Biochemist: What surface does this antibody Fv cover on its target, a DUF371 domain-containing protein from Thermococci? Numbering runs sequentially along each chain.

Target: MIKETIICYGHENVKATHRSTLEITKEDYLTPRGDCIICIKANKALKDLSDELKEALKKGKKIKIRIIVDDIVDELEAFGDERLSFESDVSMVIRKSDYVDGRTLAVKANKAAKDIKRELVEKLKNPGQKVIVEIIVE

Starting antibody: VH: QVQLQESGPGLVKPSQTLSLTCSFSGFSGYYNSPNFGWIRQPSGKGLEWLAHIDDFDKKNYNPSLKSRLTISKDTSKNQVSLKITSVTAADTAVYFCARGGHLDPDFDSWGQGTLVTVSS VL: DIQMTQSTSSLSASVGDRVTITCRASQSIDERLNWYQQKPGKAVKLLIYWADTLESGVPSRFSGSGSGTDYTLTISSLQQEDFATYFCQQFLEPPVTFGQGTKLEIK

Backbone model:
């Protein structure tokens, strides 16, 4: 089992309404147009992920992603892809599609930002709200 | 605010290389990881996408023009450039640079455009 | 390549009219469609993205709708400043393609 933990924070402009992607970013700014972003000020982006996780993702392994806000948890599944490059030192994007670019963490996800529990998203609108994101390969 | 400014030669002779530069500012306050693109418009005609480049230097070109196009970005100068080789009269157009959205090429900030005429 | 067709190249209407501009894709684009406004001497303006989402600062009289291959931009009550050319654009896959434009002339 491989487990990677990312810590990030909410922002008043979190909408989490993007229909095909979900994103976590190190940046400390979010506009309303960033509707794929669920949290900011992340302590890790793609470049920072462990070598073990990167290898598993390049082999196309199935992953589980848990988004934890206080006692509320939402969970999604996605897949790695051999085309993943882990280039971004700024963010990571989970996609429902199979499109890959330098910010892509995983593809063929069963949830995008729009699909995250609205109860959880309401907490994400608070700038001080701590978010724990776990990436798990079983 | 987001500002983009195109700079070009105005007049270019057939068979020469057209070089365009876009200077940008104000982007850090609006979007995370932007794309930049070039779109052109011949007089009285529609918009034609030429190319765009992301923050990882991944380049996408209009396949009908791909062999003639080169897009590049210099982040230290806040500039995006486009070159078109072997120009003809069909390349006469207003050339726009534009900022794409964070994940999608929804071009939400455009320059005013620069006219390039290809003539002997 | 995905072709975008705006079958009406020019449209005349009066201030206060409801105006609808249509756009058709050569294949389903699953709502990955944007609308732009172009006025002479002005920068091109994004109005609608993802088929139906209004860009910040755009008047609420503008709206978008559609699915599959057929999309519309609606201006609910035409204003003098809405004289312009309107373009649709798909972003499902490269190459990025635009419709030919619909010029809205105010009578």
């Amino acid at each position: 089992m491989i487990k990677e933990t990312i810590i990030c924070y909410g922002h008043e402009n979190v909408k989490a309404t993007h229909r095909s992607t979900l994103e976590i970013t190190k940046e400390d700014y979010l506009t309303p147009r960033g509707d794929c972003i669920i949290c900011i000020k992340a302590n890790k982006a793609l470049k920072d992920l462990s070598d073990e996780l990167k290898e598993a993702l390049k082999k196309g392994k199935k992953i589980k992603i848990r988004i934890i806000v206080d006692d509320i948890v939402d969970e999604l599944e996605a897949f790695g892809d051999e085309r993943l490059s882990f280039e971004s030192d700024v963010s990571m994007v989970i996609r429902k599609s199979d499109y890959v670019d330098g910010r892509t963490l995983a593809v063929k996800a069963n949830k995008a930002a729009k699909d995250i529990k609205r109860e959880l998203v309401e907490k994400l609108k608070n700038p001080g709200q701590k978010v724990i994101v776990e990436i798990i390969v079983e | 605010q987001v500002q983009l400014q195109e700079s070009g030669p105005g007049l270019v002779k057939p068979s020469q290389t057209l070089s365009l530069t876009c200077s940008f500012s104000g982007f850090s306050g609006y979007y995370n990881s932007p794309n930049f693109g070039w779109i052109r418009q011949p007089s009285g005609k529609g918009l034609e996408w030429l190319a765009h480049i992301d923050d990882f230097d991944k380049k996408n070109y209009n396949p009908s023009l791909k062999s003639r196009l080169t897009i590049s970005k210099d982040t230290s100068k806040n500039q995006v450039s486009l070159k078109i080789t072997s120009v003809t009269a069909a390349d006469t157009a207003v050339y726009f640079c534009a900022r794409g959205g964070h994940l999608d090429p929804d071009f939400d900030s455009w320059g005013q455009g620069t006219l390039v005429t290809v003539s002997s | 390549d995905i072709q975008m067709t705006q079958s009406t190249s020019s449209l005349s209407a009066s201030v206060g009219d409801r105006v609808t501009i249509t756009c058709r894709a050569s294949q389903s684009i699953d709502e990955r469609l944007n609308w732009y406004q172009q006025k002479p001497g002005k920068a091109v303006k994004l109005l609608i993205y993802w088929a139906d989402t209004l860009e910040s600062g755009v008047p609420s009289r503008f709206s978008g709708s559609g699915s599959g291959t057929d999309y519309t931009l609606t201006i609910s009550s035409l204003q003098q400043e809405d004289f312009a050319t309107y373009f649709c654009q798909q972003f499902l896959e490269p190459p990025v393609t635009f419709g030919q434009g619909t010029k809205l002339e105010i009578k």

Structural biologist: A patch of loops and strands where target Arg19, Arg33 and Arg103 meet antibody carboxylates, while target Thr21, Cys36 and Val93 offer nonpolar packing. All structures and effects on binding here are computed, not measured.

Biochemist: What does heavy-chain serine 33 to asparagine, with light-chain arginine 32 to alanine, do to the strength of the complex?

Structural biologist: It is predicted to weaken it. The serine's backbone hydrogen-bonds to target Arg103, and the light-chain arginine grazes target Ser20. The mutant cannot be placed reliably, so the cause is unclear.

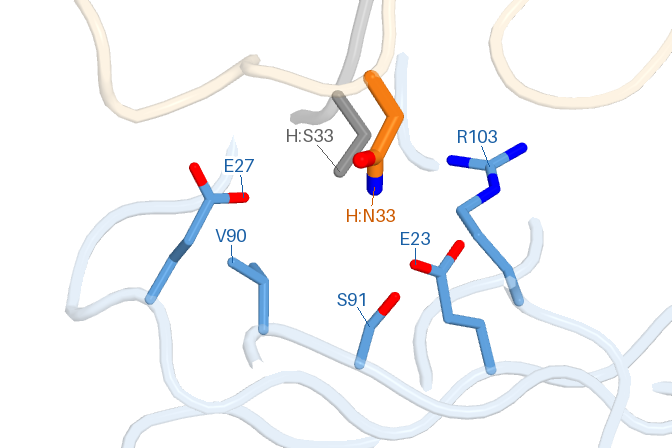
Heavy-chain serine 33 to asparagine near target Glu27 and Arg103, with the old side chain gray, the new orange and target residues blue. These views use one predicted model apiece and draw its polar contacts as dashes; the discussion ignores those that don't recur across predictions.

Biochemist: With heavy-chain aspartate 108 to glutamate and light-chain arginine 32 to tyrosine, does the binder become less sticky?

Structural biologist: Yes, less sticky in the prediction. The aspartate forms a salt bridge with target Arg33. Longer glutamate might fit poorly, but the mutant's position is uncertain and either edit could be responsible.

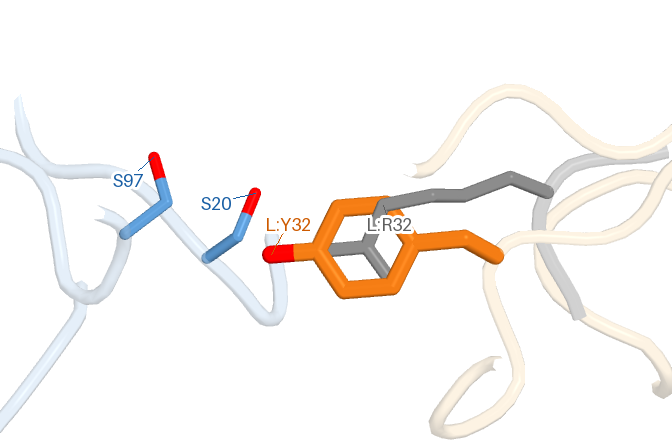
Light-chain arginine 32 to tyrosine near target Ser20 and Ser97.

Biochemist: Is light-chain aspartate 52 to alanine likely to hurt the interaction?

Structural biologist: Yes, it is expected to. Alanine cannot keep the salt bridge to target Arg19, a plausible cause, though no dependable pose emerges.

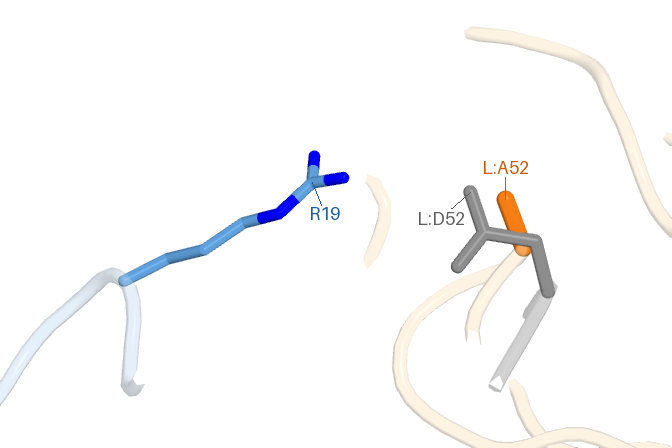
Light-chain aspartate 52 to alanine beside target Arg19.

Biochemist: What do heavy-chain serine 33 to isoleucine and aspartate 55 to leucine do to binding?

Structural biologist: They weaken predicted binding. Leucine removes the charge paired with target Arg103, which may matter, but the new contacts are unresolved.

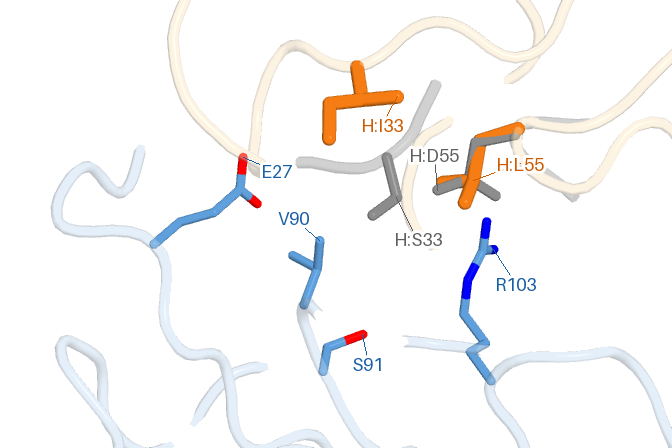
Heavy-chain serine 33 to isoleucine and aspartate 55 to leucine, overlaid on the earlier pose near target Glu27 and Arg103.

Biochemist: Does heavy-chain leucine 103 to valine make the binder less sticky?

Structural biologist: No, it is predicted to be stickier, and becomes the current lead. In the third heavy-chain binding loop, leucine rests against target Thr21, Cys36 and Val93. Valine lightly touches target His18, Thr21, Glu23, Cys36 and Arg95. Perhaps the shorter side chain lets the loop settle more comfortably.

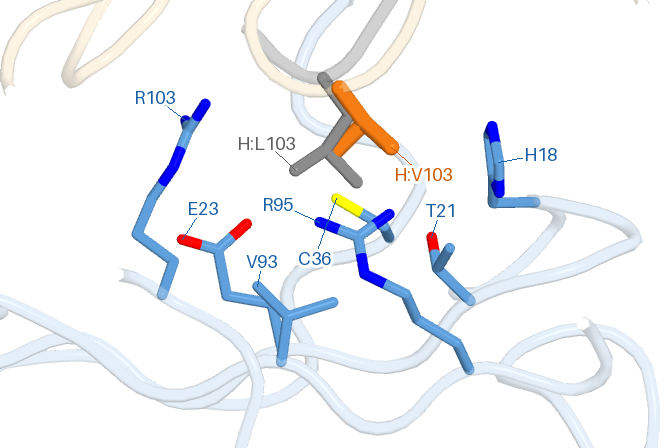
Heavy-chain leucine 103 to valine among target His18, Thr21, Cys36 and Val93.

Biochemist: Are heavy-chain serine 33 to glutamine and phenylalanine 56 to glutamate likely to hurt?

Structural biologist: Yes, modeled binding suffers. The serine has no stable contact in the current lead, and glutamine only brushes target Arg103. Phenylalanine lies against target Glu87, Ser88, Gly102 and Arg103. In a shifted pose, glutamate instead pairs with target Arg95, hydrogen-bonds to Ser97 and meets Tyr99. These contacts may not repay the lost aromatic packing.

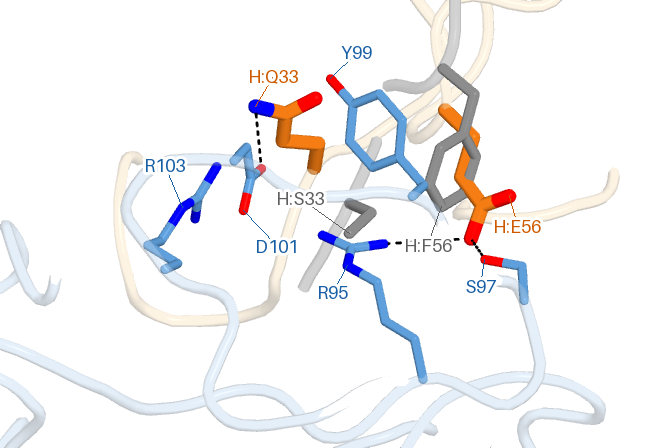
Heavy-chain phenylalanine 56 to glutamate and serine 33 to glutamine near target Arg95, Ser97 and Arg103, with the old binder overlaid on the new pose.

Biochemist: How do heavy-chain asparagine 32 to aspartate and light-chain arginine 32 to tyrosine affect the complex?

Structural biologist: Together they are predicted to strengthen it, and both join the current lead. Asparagine's contacts with target Glu27 and Tyr29 give way to a salt bridge with target Arg33, while the new tyrosine packs against target Ser20. The pose shifts: heavy-chain Tyr30 engages target Glu23 and Tyr29, and heavy-chain Asp106 loses its bridge to target Arg33.

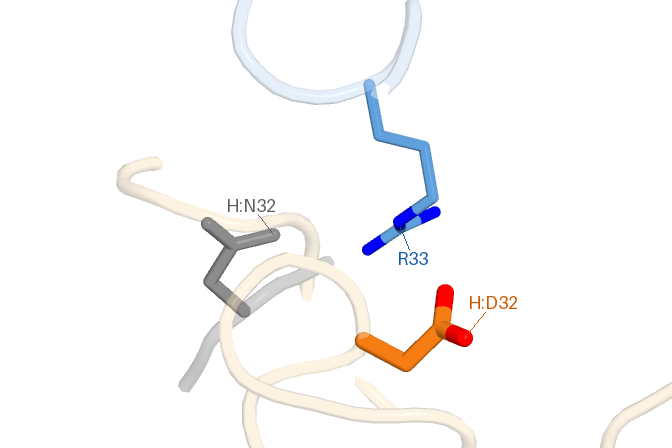
Heavy-chain asparagine 32 to aspartate beside target Arg33, with the old binder overlaid on the new pose.

Biochemist: With heavy-chain aspartate 55 to glutamate and proline 105 to leucine, is the binder less sticky?

Structural biologist: No, predicted stickiness rises, and the current lead takes both. The aspartate by now only skims target Arg103, whereas longer glutamate packs against it and forms a salt bridge. Leucine reaches target Tyr99, where proline has no lasting contact. Either or both could explain the gain.

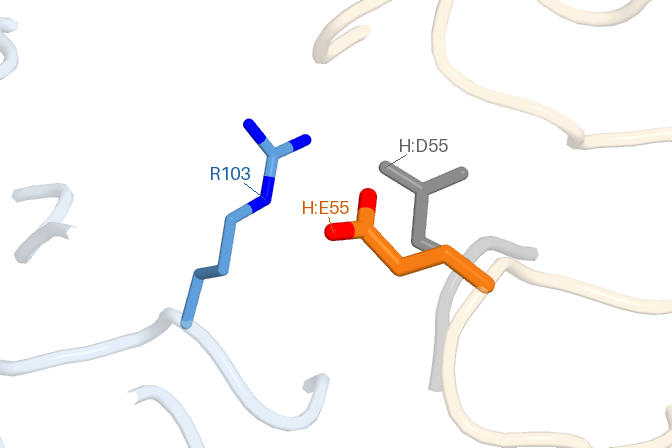
Heavy-chain aspartate 55 to glutamate beside target Arg103.

Biochemist: Would heavy-chain tyrosine 30 to threonine with leucine 105 to histidine hurt?

Structural biologist: Yes, predicted binding falls sharply. Tyrosine hydrogen-bonds to target Glu23, Ser91 and Arg103, while smaller threonine retains only target Glu27 and Val90 as partners. Histidine loses leucine's packing with target Tyr99. Both losses may contribute.

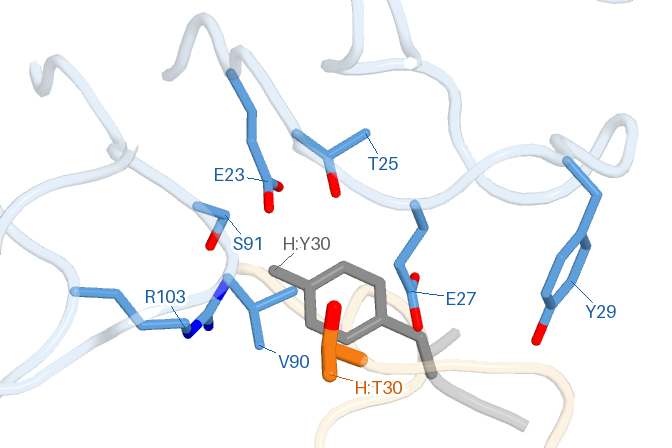
Heavy-chain tyrosine 30 to threonine among target Glu23, Glu27, Ser91 and Arg103.

Biochemist: What do heavy-chain asparagine 60 to tyrosine and light-chain proline 94 to leucine do to the complex?

Structural biologist: They weaken it greatly in the model. Asparagine grazes target Tyr99, while tyrosine hydrogen-bonds to the backbone of target Val100. The new leucine, like proline, contacts target Tyr99, but heavy-chain Leu105 loses that ring and light-chain Trp50 loses target His18, suggesting disturbed packing.

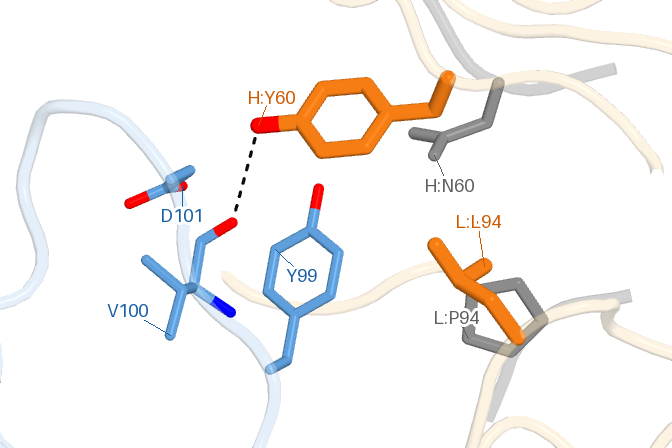
Heavy-chain asparagine 60 to tyrosine and light-chain proline 94 to leucine near target Tyr99 and Val100.

Biochemist: Do heavy-chain asparagine 35 to aspartate and aspartate 106 to asparagine reduce stickiness?

Structural biologist: Yes, that is the prediction. Neither position steadily contacts the target before or after, so the effect may be indirect: heavy-chain His102 loses a hydrogen bond to target Arg103, and heavy-chain Leu105 leaves target Tyr99.

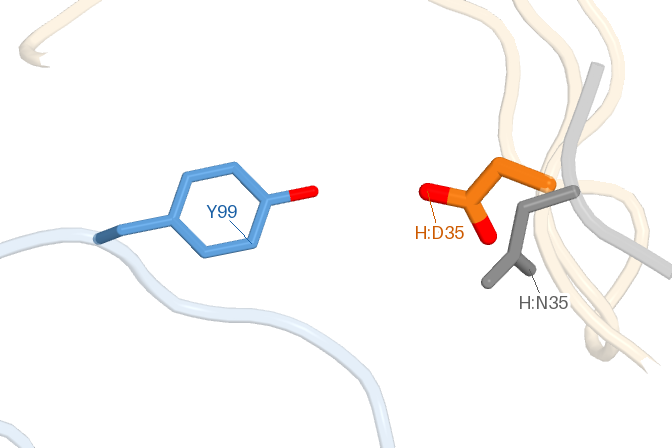
Heavy-chain asparagine 35 to aspartate, shown with target Tyr99.

Biochemist: Is heavy-chain asparagine 60 to tyrosine likely to hurt by itself?

Structural biologist: Yes, weaker binding is expected. Either residue merely brushes target Tyr99, and the contacts do not explain the decline.

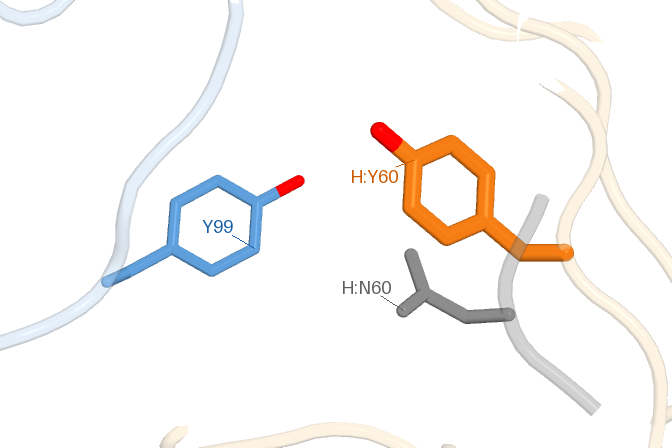
Heavy-chain asparagine 60 to tyrosine beside target Tyr99.

Biochemist: What does light-chain proline 94 to leucine alone do to binding strength?

Structural biologist: It lowers the computed strength. This position and heavy-chain Leu105 both lose their hold on target Tyr99. Proline's compact, rigid ring may shape the pocket for it.

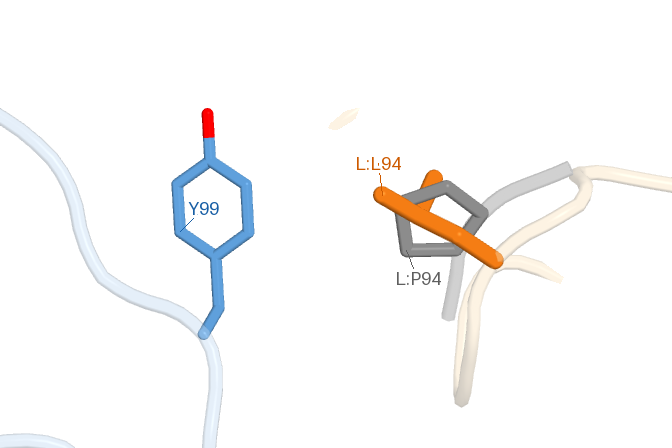
Light-chain proline 94 to leucine beside target Tyr99.

Biochemist: With heavy-chain asparagine 35 to aspartate and asparagine 60 to tyrosine, is the mutant less sticky?

Structural biologist: Yes, much less, by prediction. Aspartate gains only a glancing contact with target Arg103, and tyrosine skims target Tyr99 through Asp101. Heavy-chain Tyr30 loses its bond to target Arg103 and heavy-chain Leu105 its packing with target Tyr99, which probably costs more.

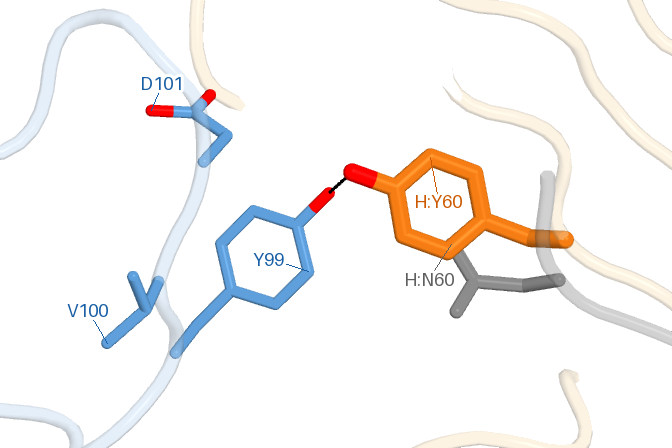
Heavy-chain asparagine 60 to tyrosine near target Tyr99, Val100 and Asp101.

Biochemist: Would heavy-chain asparagine 35 to aspartate with light-chain proline 94 to leucine hurt the interaction?

Structural biologist: Yes, the predicted loss is large. Aspartate gains a salt bridge to target Arg103, but neither the new leucine nor heavy-chain Leu105 holds target Tyr99. The charge pair apparently cannot compensate.

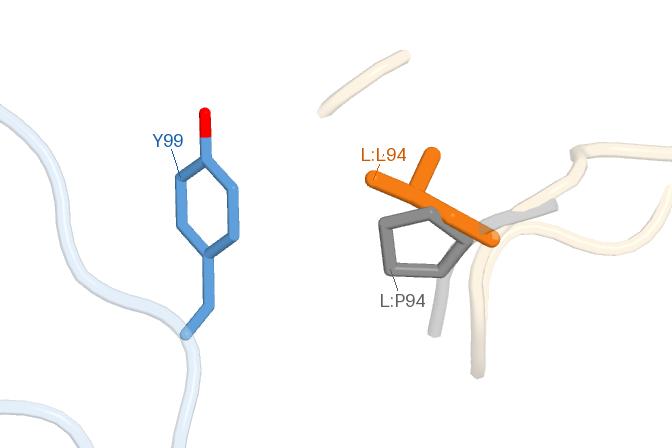
Light-chain proline 94 to leucine, shown with target Tyr99.

Biochemist: What do heavy-chain aspartate 108 to tyrosine and light-chain tyrosine 32 to threonine do to the complex?

Structural biologist: They are expected to weaken it. The heavy-chain edit trades a salt bridge with target Arg33 for packing alone, and the light-chain edit gives up target Ser20. Their effects cannot be separated.

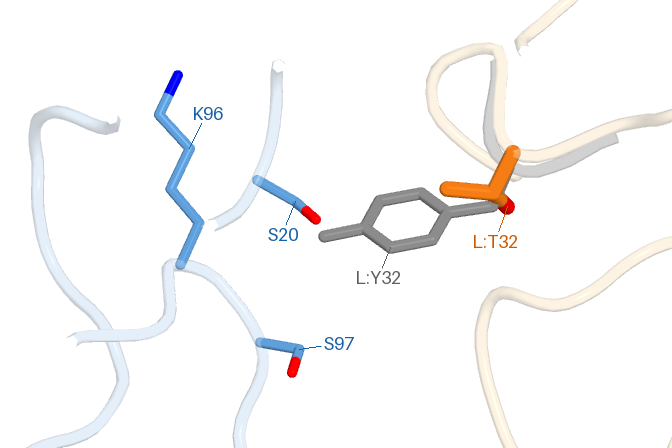
Light-chain tyrosine 32 to threonine near target Ser20, Lys96 and Ser97.

Biochemist: Which design comes out best?

Structural biologist: The current lead, with a confidently modeled interface and far better predicted binding than the start. It carries heavy-chain asparagine 32 to aspartate, aspartate 55 to glutamate, leucine 103 to valine and proline 105 to leucine, plus light-chain arginine 32 to tyrosine.

Its sequence: VH: QVQLQESGPGLVKPSQTLSLTCSFSGFSGYYDSPNFGWIRQPSGKGLEWLAHIDEFDKKNYNPSLKSRLTISKDTSKNQVSLKITSVTAADTAVYFCARGGHVDLDFDSWGQGTLVTVSS VL: DIQMTQSTSSLSASVGDRVTITCRASQSIDEYLNWYQQKPGKAVKLLIYWADTLESGVPSRFSGSGSGTDYTLTISSLQQEDFATYFCQQFLEPPVTFGQGTKLEIK

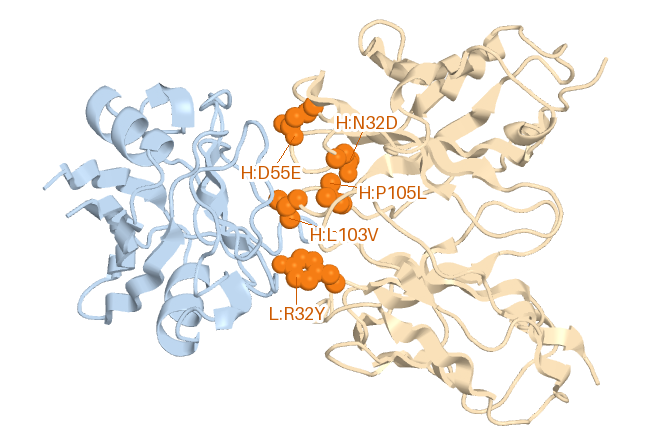
The whole final complex, with the target pale blue, the binder pale orange and side chains differing from the start as orange spheres.

Biochemist: What does this target want from a binder?

Structural biologist: The predictions favor carboxylates that reach its arginines: light-chain Glu31 and Asp52 for target Arg19, heavy-chain Asp108 for target Arg33, and heavy-chain Glu55 for target Arg103. Aromatic packing comes from heavy-chain Tyr30, Tyr31 and Phe56 and light-chain Tyr32 and Trp50. Compact valine is preferred to leucine at heavy-chain position 103, and target Tyr99 is best held by heavy-chain Leu105 and light-chain Pro94.

They disfavor alanine at light-chain 52, leucine at light-chain 94 and tyrosine at heavy-chain 60. On evidence from paired edits only, they also discourage removing interface aromatics or placing aspartate at heavy-chain 35, even when a new salt bridge appears.